Minibinder mutations against a Desulfovibrionaceae antibiotic biosynthesis monooxygenase

The target is an antibiotic biosynthesis monooxygenase from Desulfovibrionaceae, possibly a single domain of it: MNHYKIRYIWGPQGRLSATAQEIVEAATLDEALACKSSWPVERSFHGDCAWAKNPGTSLYYVEAWEAVAC

The starting design is an 88-residue minibinder: SLERKLKRKEKKLKRIIGKVKKSVRKRVKRAAKRLIKEMKGSDDPEELVYDFHDELKEKYEKELTPAQFRDIFETLMAMAIIIKALRQ

The site on the target combines strand residues Y8, W10, Y61 and E63 with loop residues that include P12, R15, S17, T57, S58 and Y60. The binder meets it with helices 3 and 4. All structures and outcomes here are computed predictions, unverified by measurement. Each candidate makes one binder mutation in the running best, initially the starting design.

1. Introducing K57→T in helix 3 is predicted to lower binding. The lysine lies against target W10 and hydrogen-bonds to target S17. Threonine may be too short to reach them, though the candidate has no reliable bound structure to confirm this. K57 stays.

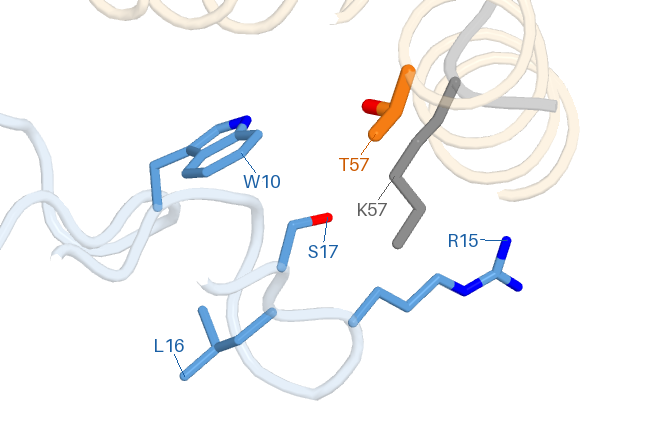
K57→T near target W10, R15, L16 and S17, with the old side chain gray, the new one orange and target residues blue. The close-ups each come from a single predicted structure, whose polar contacts are dashed; some don't hold up in repeat predictions, and the text doesn't count them.

2. Judged against the running best, F73→D in helix 4 has a looser predicted hold. The phenylalanine touches target P12, Y60 and Y61, whereas aspartate loses Y60 and probably pays for placing a charge among these rings. Binder Y50 also loses its backbone hydrogen bond to target R15. F73 stays.

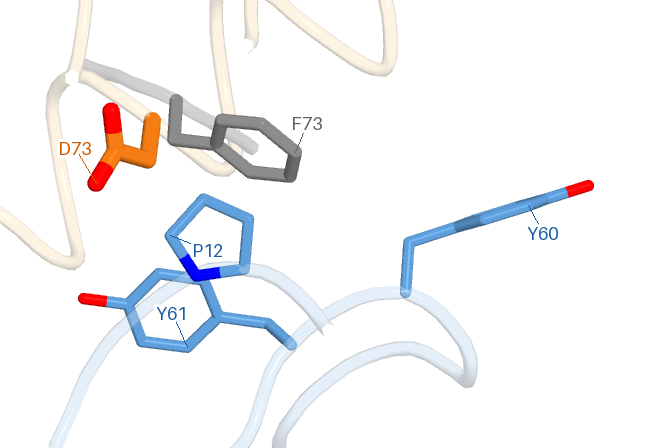
F73→D with target P12, Y60 and Y61.

3. The D54→V candidate, mutated in helix 3, is predicted to outperform the running best. Valine gives up a salt bridge to target R15 but still rests against it. With binder D51 already paired to that arginine, a nonpolar neighbour may serve better than another acid. Binder K57 gains packing against target S17, while binder Y50 loses its backbone bond to the arginine. V54 is carried forward.

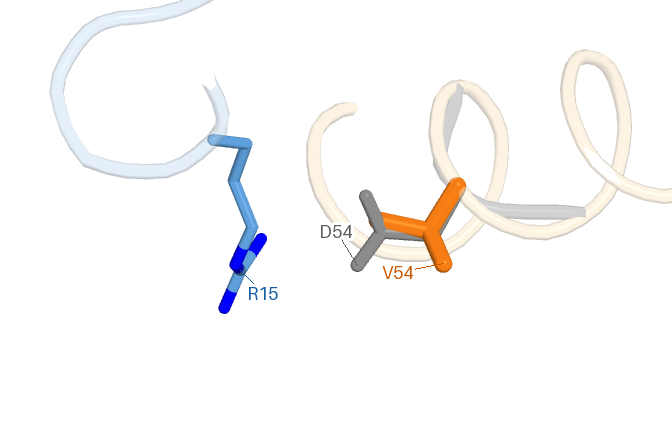
D54→V beside target R15.

4. On this prediction, E74→R in helix 4 would make binding much weaker. The glutamate hydrogen-bonds to both the backbone and side chain of target S58. The arginine candidate cannot be placed with confidence, but a bulky hydrogen-bond donor is probably a poor substitute for an acceptor at this loop. E74 stays.

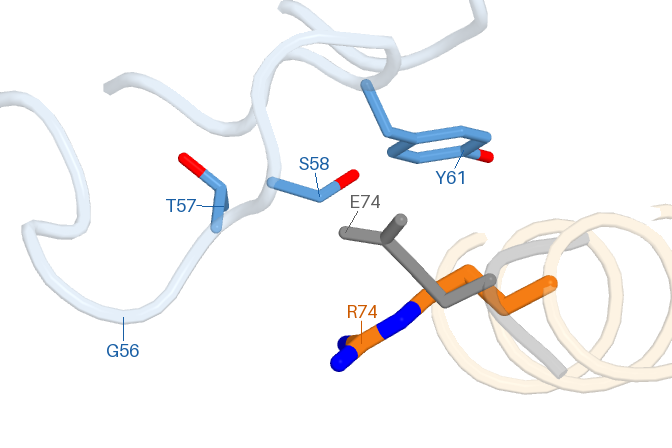
E74→R with target G56, T57, S58 and Y61.

5. The predicted binding outcome for I81→V in helix 4 is a loss. Isoleucine sits against target Y60, while valine, one carbon smaller, only grazes it. That extra nonpolar reach appears to matter, and I81 stays.

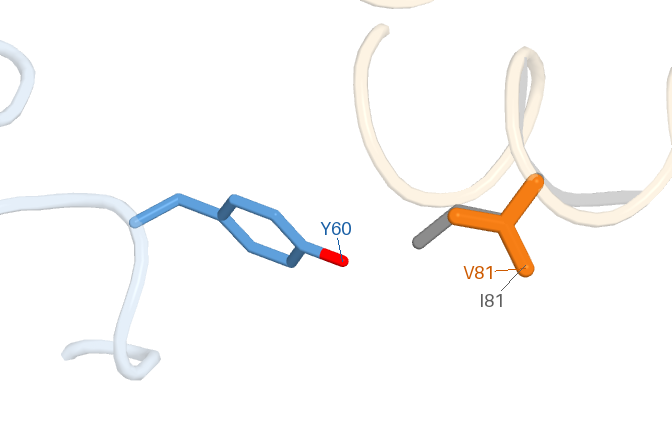
I81→V beside target Y60.

6. If R70→N goes ahead in helix 4, the running best is expected to remain by far the better binder. R70 lies along target T57 and Y61, bonds to the latter through its backbone, and forms a salt bridge with target E63. Asparagine lacks both length and charge, a plausible cause, although its placement is uncertain. R70 stays.

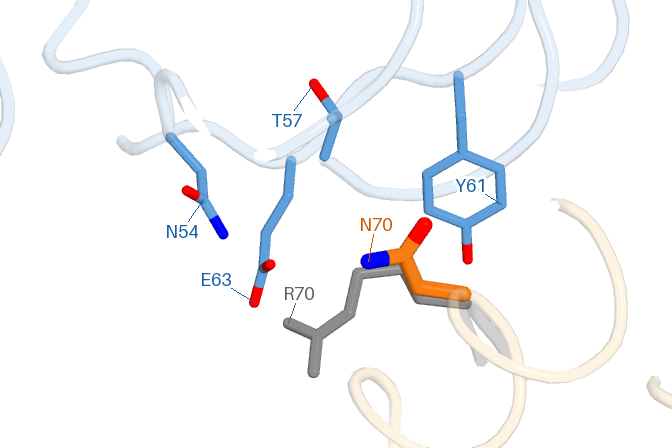
R70→N with target N54, T57, Y61 and E63.

7. Introducing P66→T in helix 4 is predicted to leave binding about the same. Both residues touch target Y8 and W10, suggesting that the proline ring offers little that threonine cannot supply. The running best keeps P66.

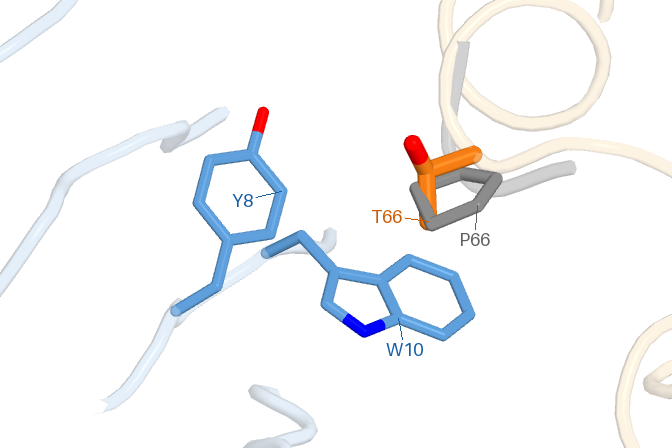
P66→T with target Y8 and W10.

8. Against the running best, the P66→K candidate's modelled hold is far firmer. Lysine touches the same target residues, Y8 and W10, so its partners alone do not explain the gain; its long chain may cover their rings better. Binder Y50 regains its backbone bond to target R15, binder H53 reaches target Y61, and binder K57 loses its hydrogen bond to target S17. K66 is carried forward alongside V54.

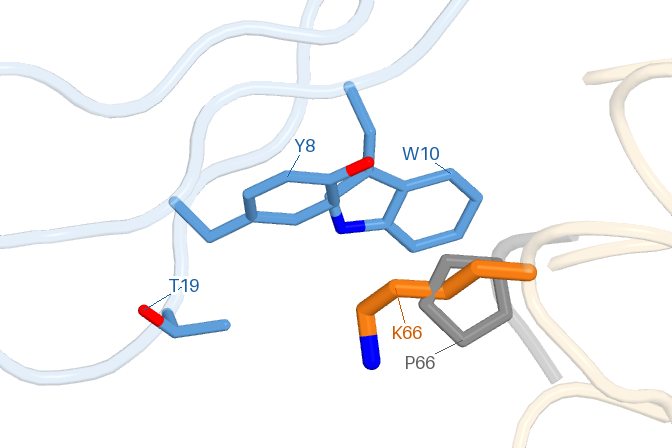
P66→K with target Y8, W10 and T19.

9. The F69→I candidate, mutated in helix 4, is predicted to underperform the running best. Isoleucine still touches target W10, but binder V54 leaves target R15, and binder R70 loses target T57 and its backbone bond to target Y61. New hydrogen bonds from binder H53 and K57 do not compensate. The phenyl ring may help seat both helices, and F69 stays.

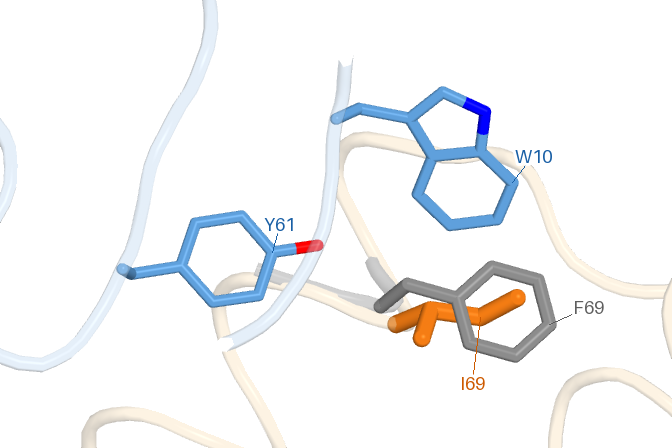
F69→I with target W10 and Y61.

10. As modelled, K57→R would make binding little different. Arginine keeps the contacts with target W10 and S17 and adds a hydrogen bond to the backbone of target R15, while binder E61 reaches target W10. These additions bring no clear benefit, and either long, basic residue seems adequate. K57 stays.

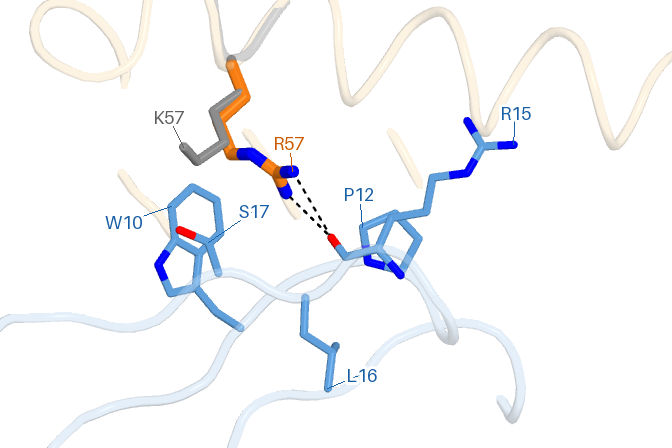
K57→R with target W10, P12, R15, L16 and S17.

11. The computed outcome for Y50→F in helix 3 is a wash. Phenylalanine keeps target P12 and R15 and adds target Y60, while the backbone hydrogen bonds from binder positions 50 and 70 disappear. The hydroxyl seems dispensable, but the running best keeps Y50.

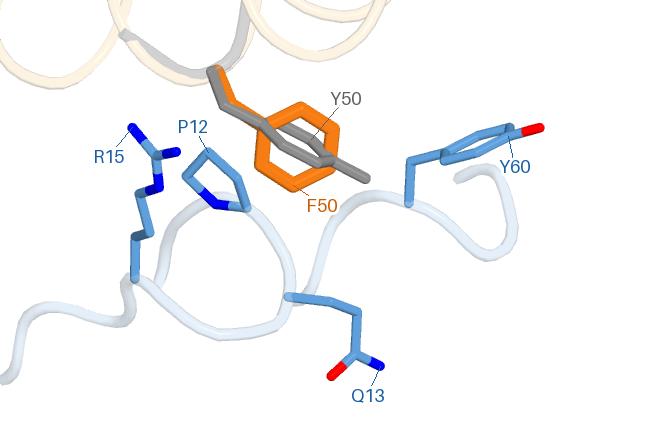
Y50→F with target P12, Q13, R15 and Y60.

12. If H53→T is made in helix 3, the running best is predicted to be much the better binder. Histidine spans target W10, P12 and Y61, while threonine reaches only the proline. Losses elsewhere include the salt bridge from binder E47 to target R15. The histidine ring probably fills a space that threonine cannot, and H53 stays.

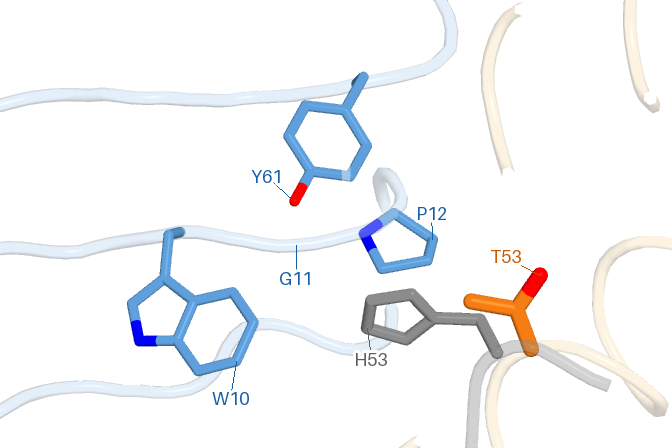
H53→T with target W10, G11, P12 and Y61.

13. Introducing R70→L is predicted to lower binding sharply. Leucine preserves packing against target T57 and Y61, but loses the backbone hydrogen bond and all contact with target E63. Together with the asparagine result, this suggests that the position needs arginine's reach and charge. R70 stays.

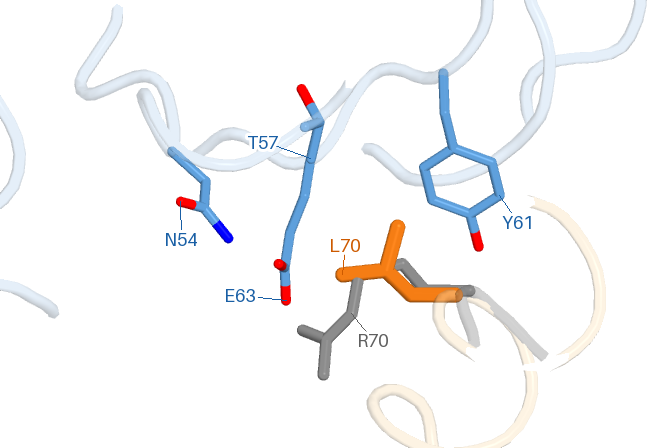
R70→L with target N54, T57, Y61 and E63.

14. Judged against the running best, K66→V has a far looser predicted hold. Valine keeps target W10 but loses target Y8, probably because it is too short. Binder R70 also loses its packing against target E63 and its backbone bond to target Y61. K66 stays.

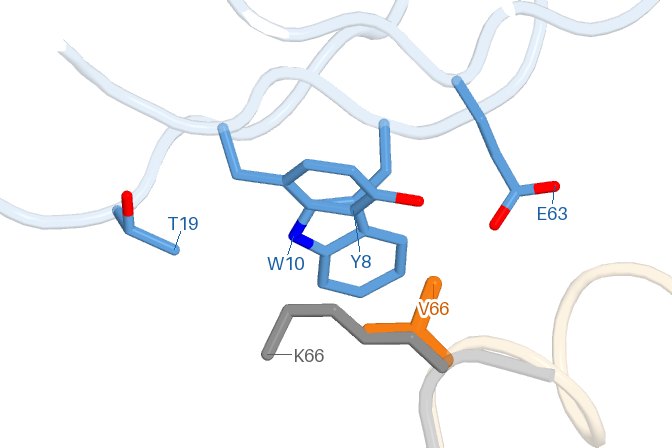
K66→V with target Y8, W10, T19 and E63.

15. The K66→Y candidate roughly matches the running best in predicted binding. Tyrosine touches both target Y8 and W10, with no contacts changed elsewhere. Since a neutral ring can stand in for lysine, size probably matters more here than charge. K66 stays.

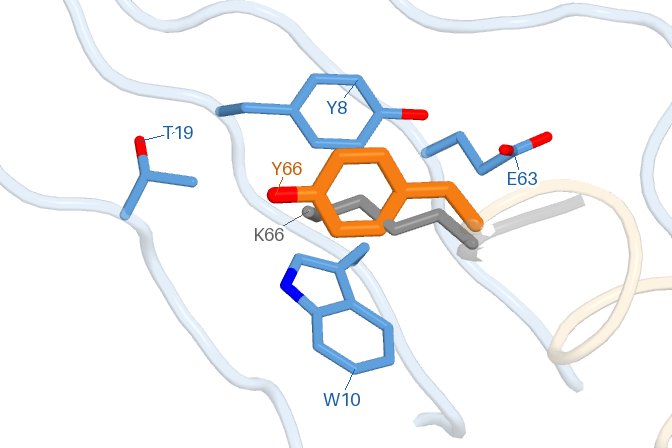
K66→Y with target Y8, W10, T19 and E63.

16. On this prediction, F69→G would make binding far weaker. Glycine leaves target W10 and finds no lasting partner, while binder R70 loses its backbone bond and its packing against target T57 and E63. Removing the side chain probably opens a gap and may also loosen the helix. F69 stays.

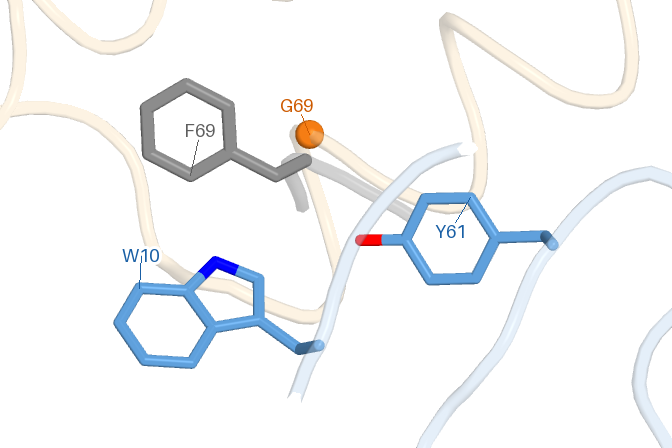
F69→G with target W10 and Y61.

17. The computed outcome for K66→A, relative to the running best, is a large loss. Alanine keeps target Y8 but loses target W10, the reverse of valine, again suggesting inadequate reach. Binder Y50, H53 and R70 also give up contacts. K66 stays.

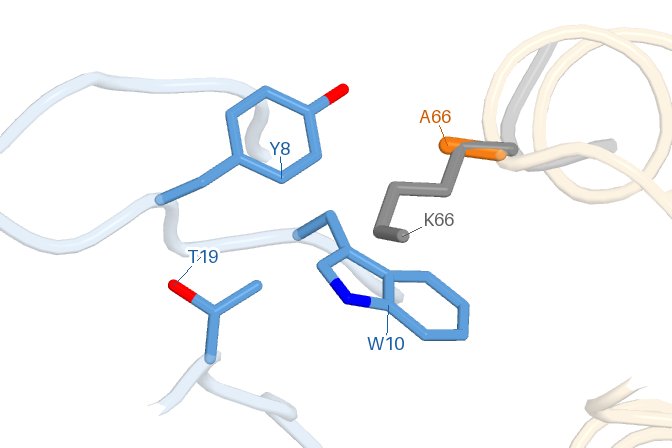
K66→A with target Y8, W10 and T19.

18. If F73→L goes ahead, the running best is expected to bind far better than the candidate. No dependable bound arrangement emerges to show what becomes of the contacts with target P12, Y60 and Y61. Since both leucine and aspartate fall short, this patch may need a broad aromatic ring. F73 stays.

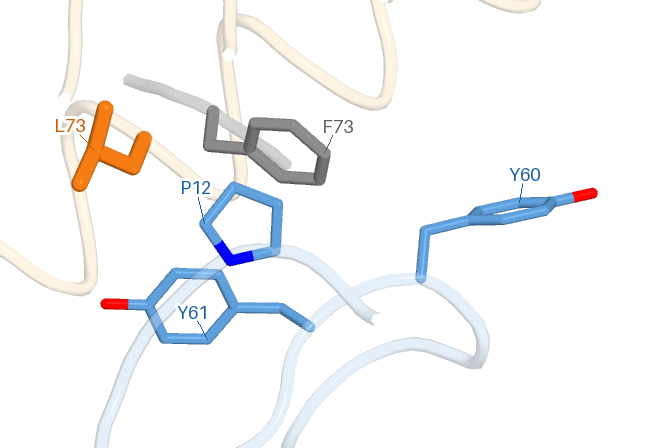
F73→L with target P12, Y60 and Y61.

The best design overall is candidate 8, which carries D54→V and P66→K, has a confidently modelled interface, and is predicted to bind far better than the start: SLERKLKRKEKKLKRIIGKVKKSVRKRVKRAAKRLIKEMKGSDDPEELVYDFHVELKEKYEKELTKAQFRDIFETLMAMAIIIKALRQ

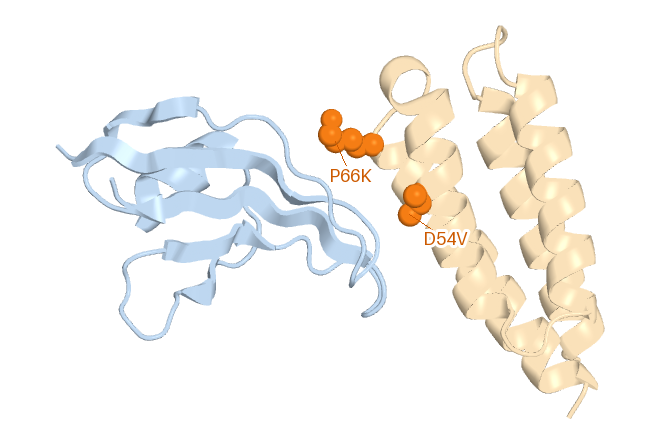
The final complex, with the target pale blue, the binder pale orange, and the side chains from D54→V and P66→K as orange spheres.

The predictions favor a binder that covers the target's aromatic residues with large side chains. On helix 4, that means lysine or tyrosine at 66 across target Y8 and W10, phenylalanine at 69 against target W10, and phenylalanine at 73 among target P12, Y60 and Y61. Isoleucine at 81 reaches target Y60, as does the untested binder M77. The favored polar pairings are binder R70 with target E63, and binder E74 with target S58.

On helix 3, the predictions favor histidine at 53, tyrosine or phenylalanine at 50, and lysine or arginine at 57. Around target R15, they prefer valine to aspartate at binder position 54, with the untested binder E47 and D51 supplying salt bridges.

They argue against small residues at binder positions 53, 57 and 66, trimming 81, removing the rings at 69 and 73, shorter neutral residues at 70, and reversing the charge at 74. An added hydrogen bond is a poor guide on its own: the one from binder K57 to target S17 is absent from the best design and returns in several candidates predicted to bind more weakly.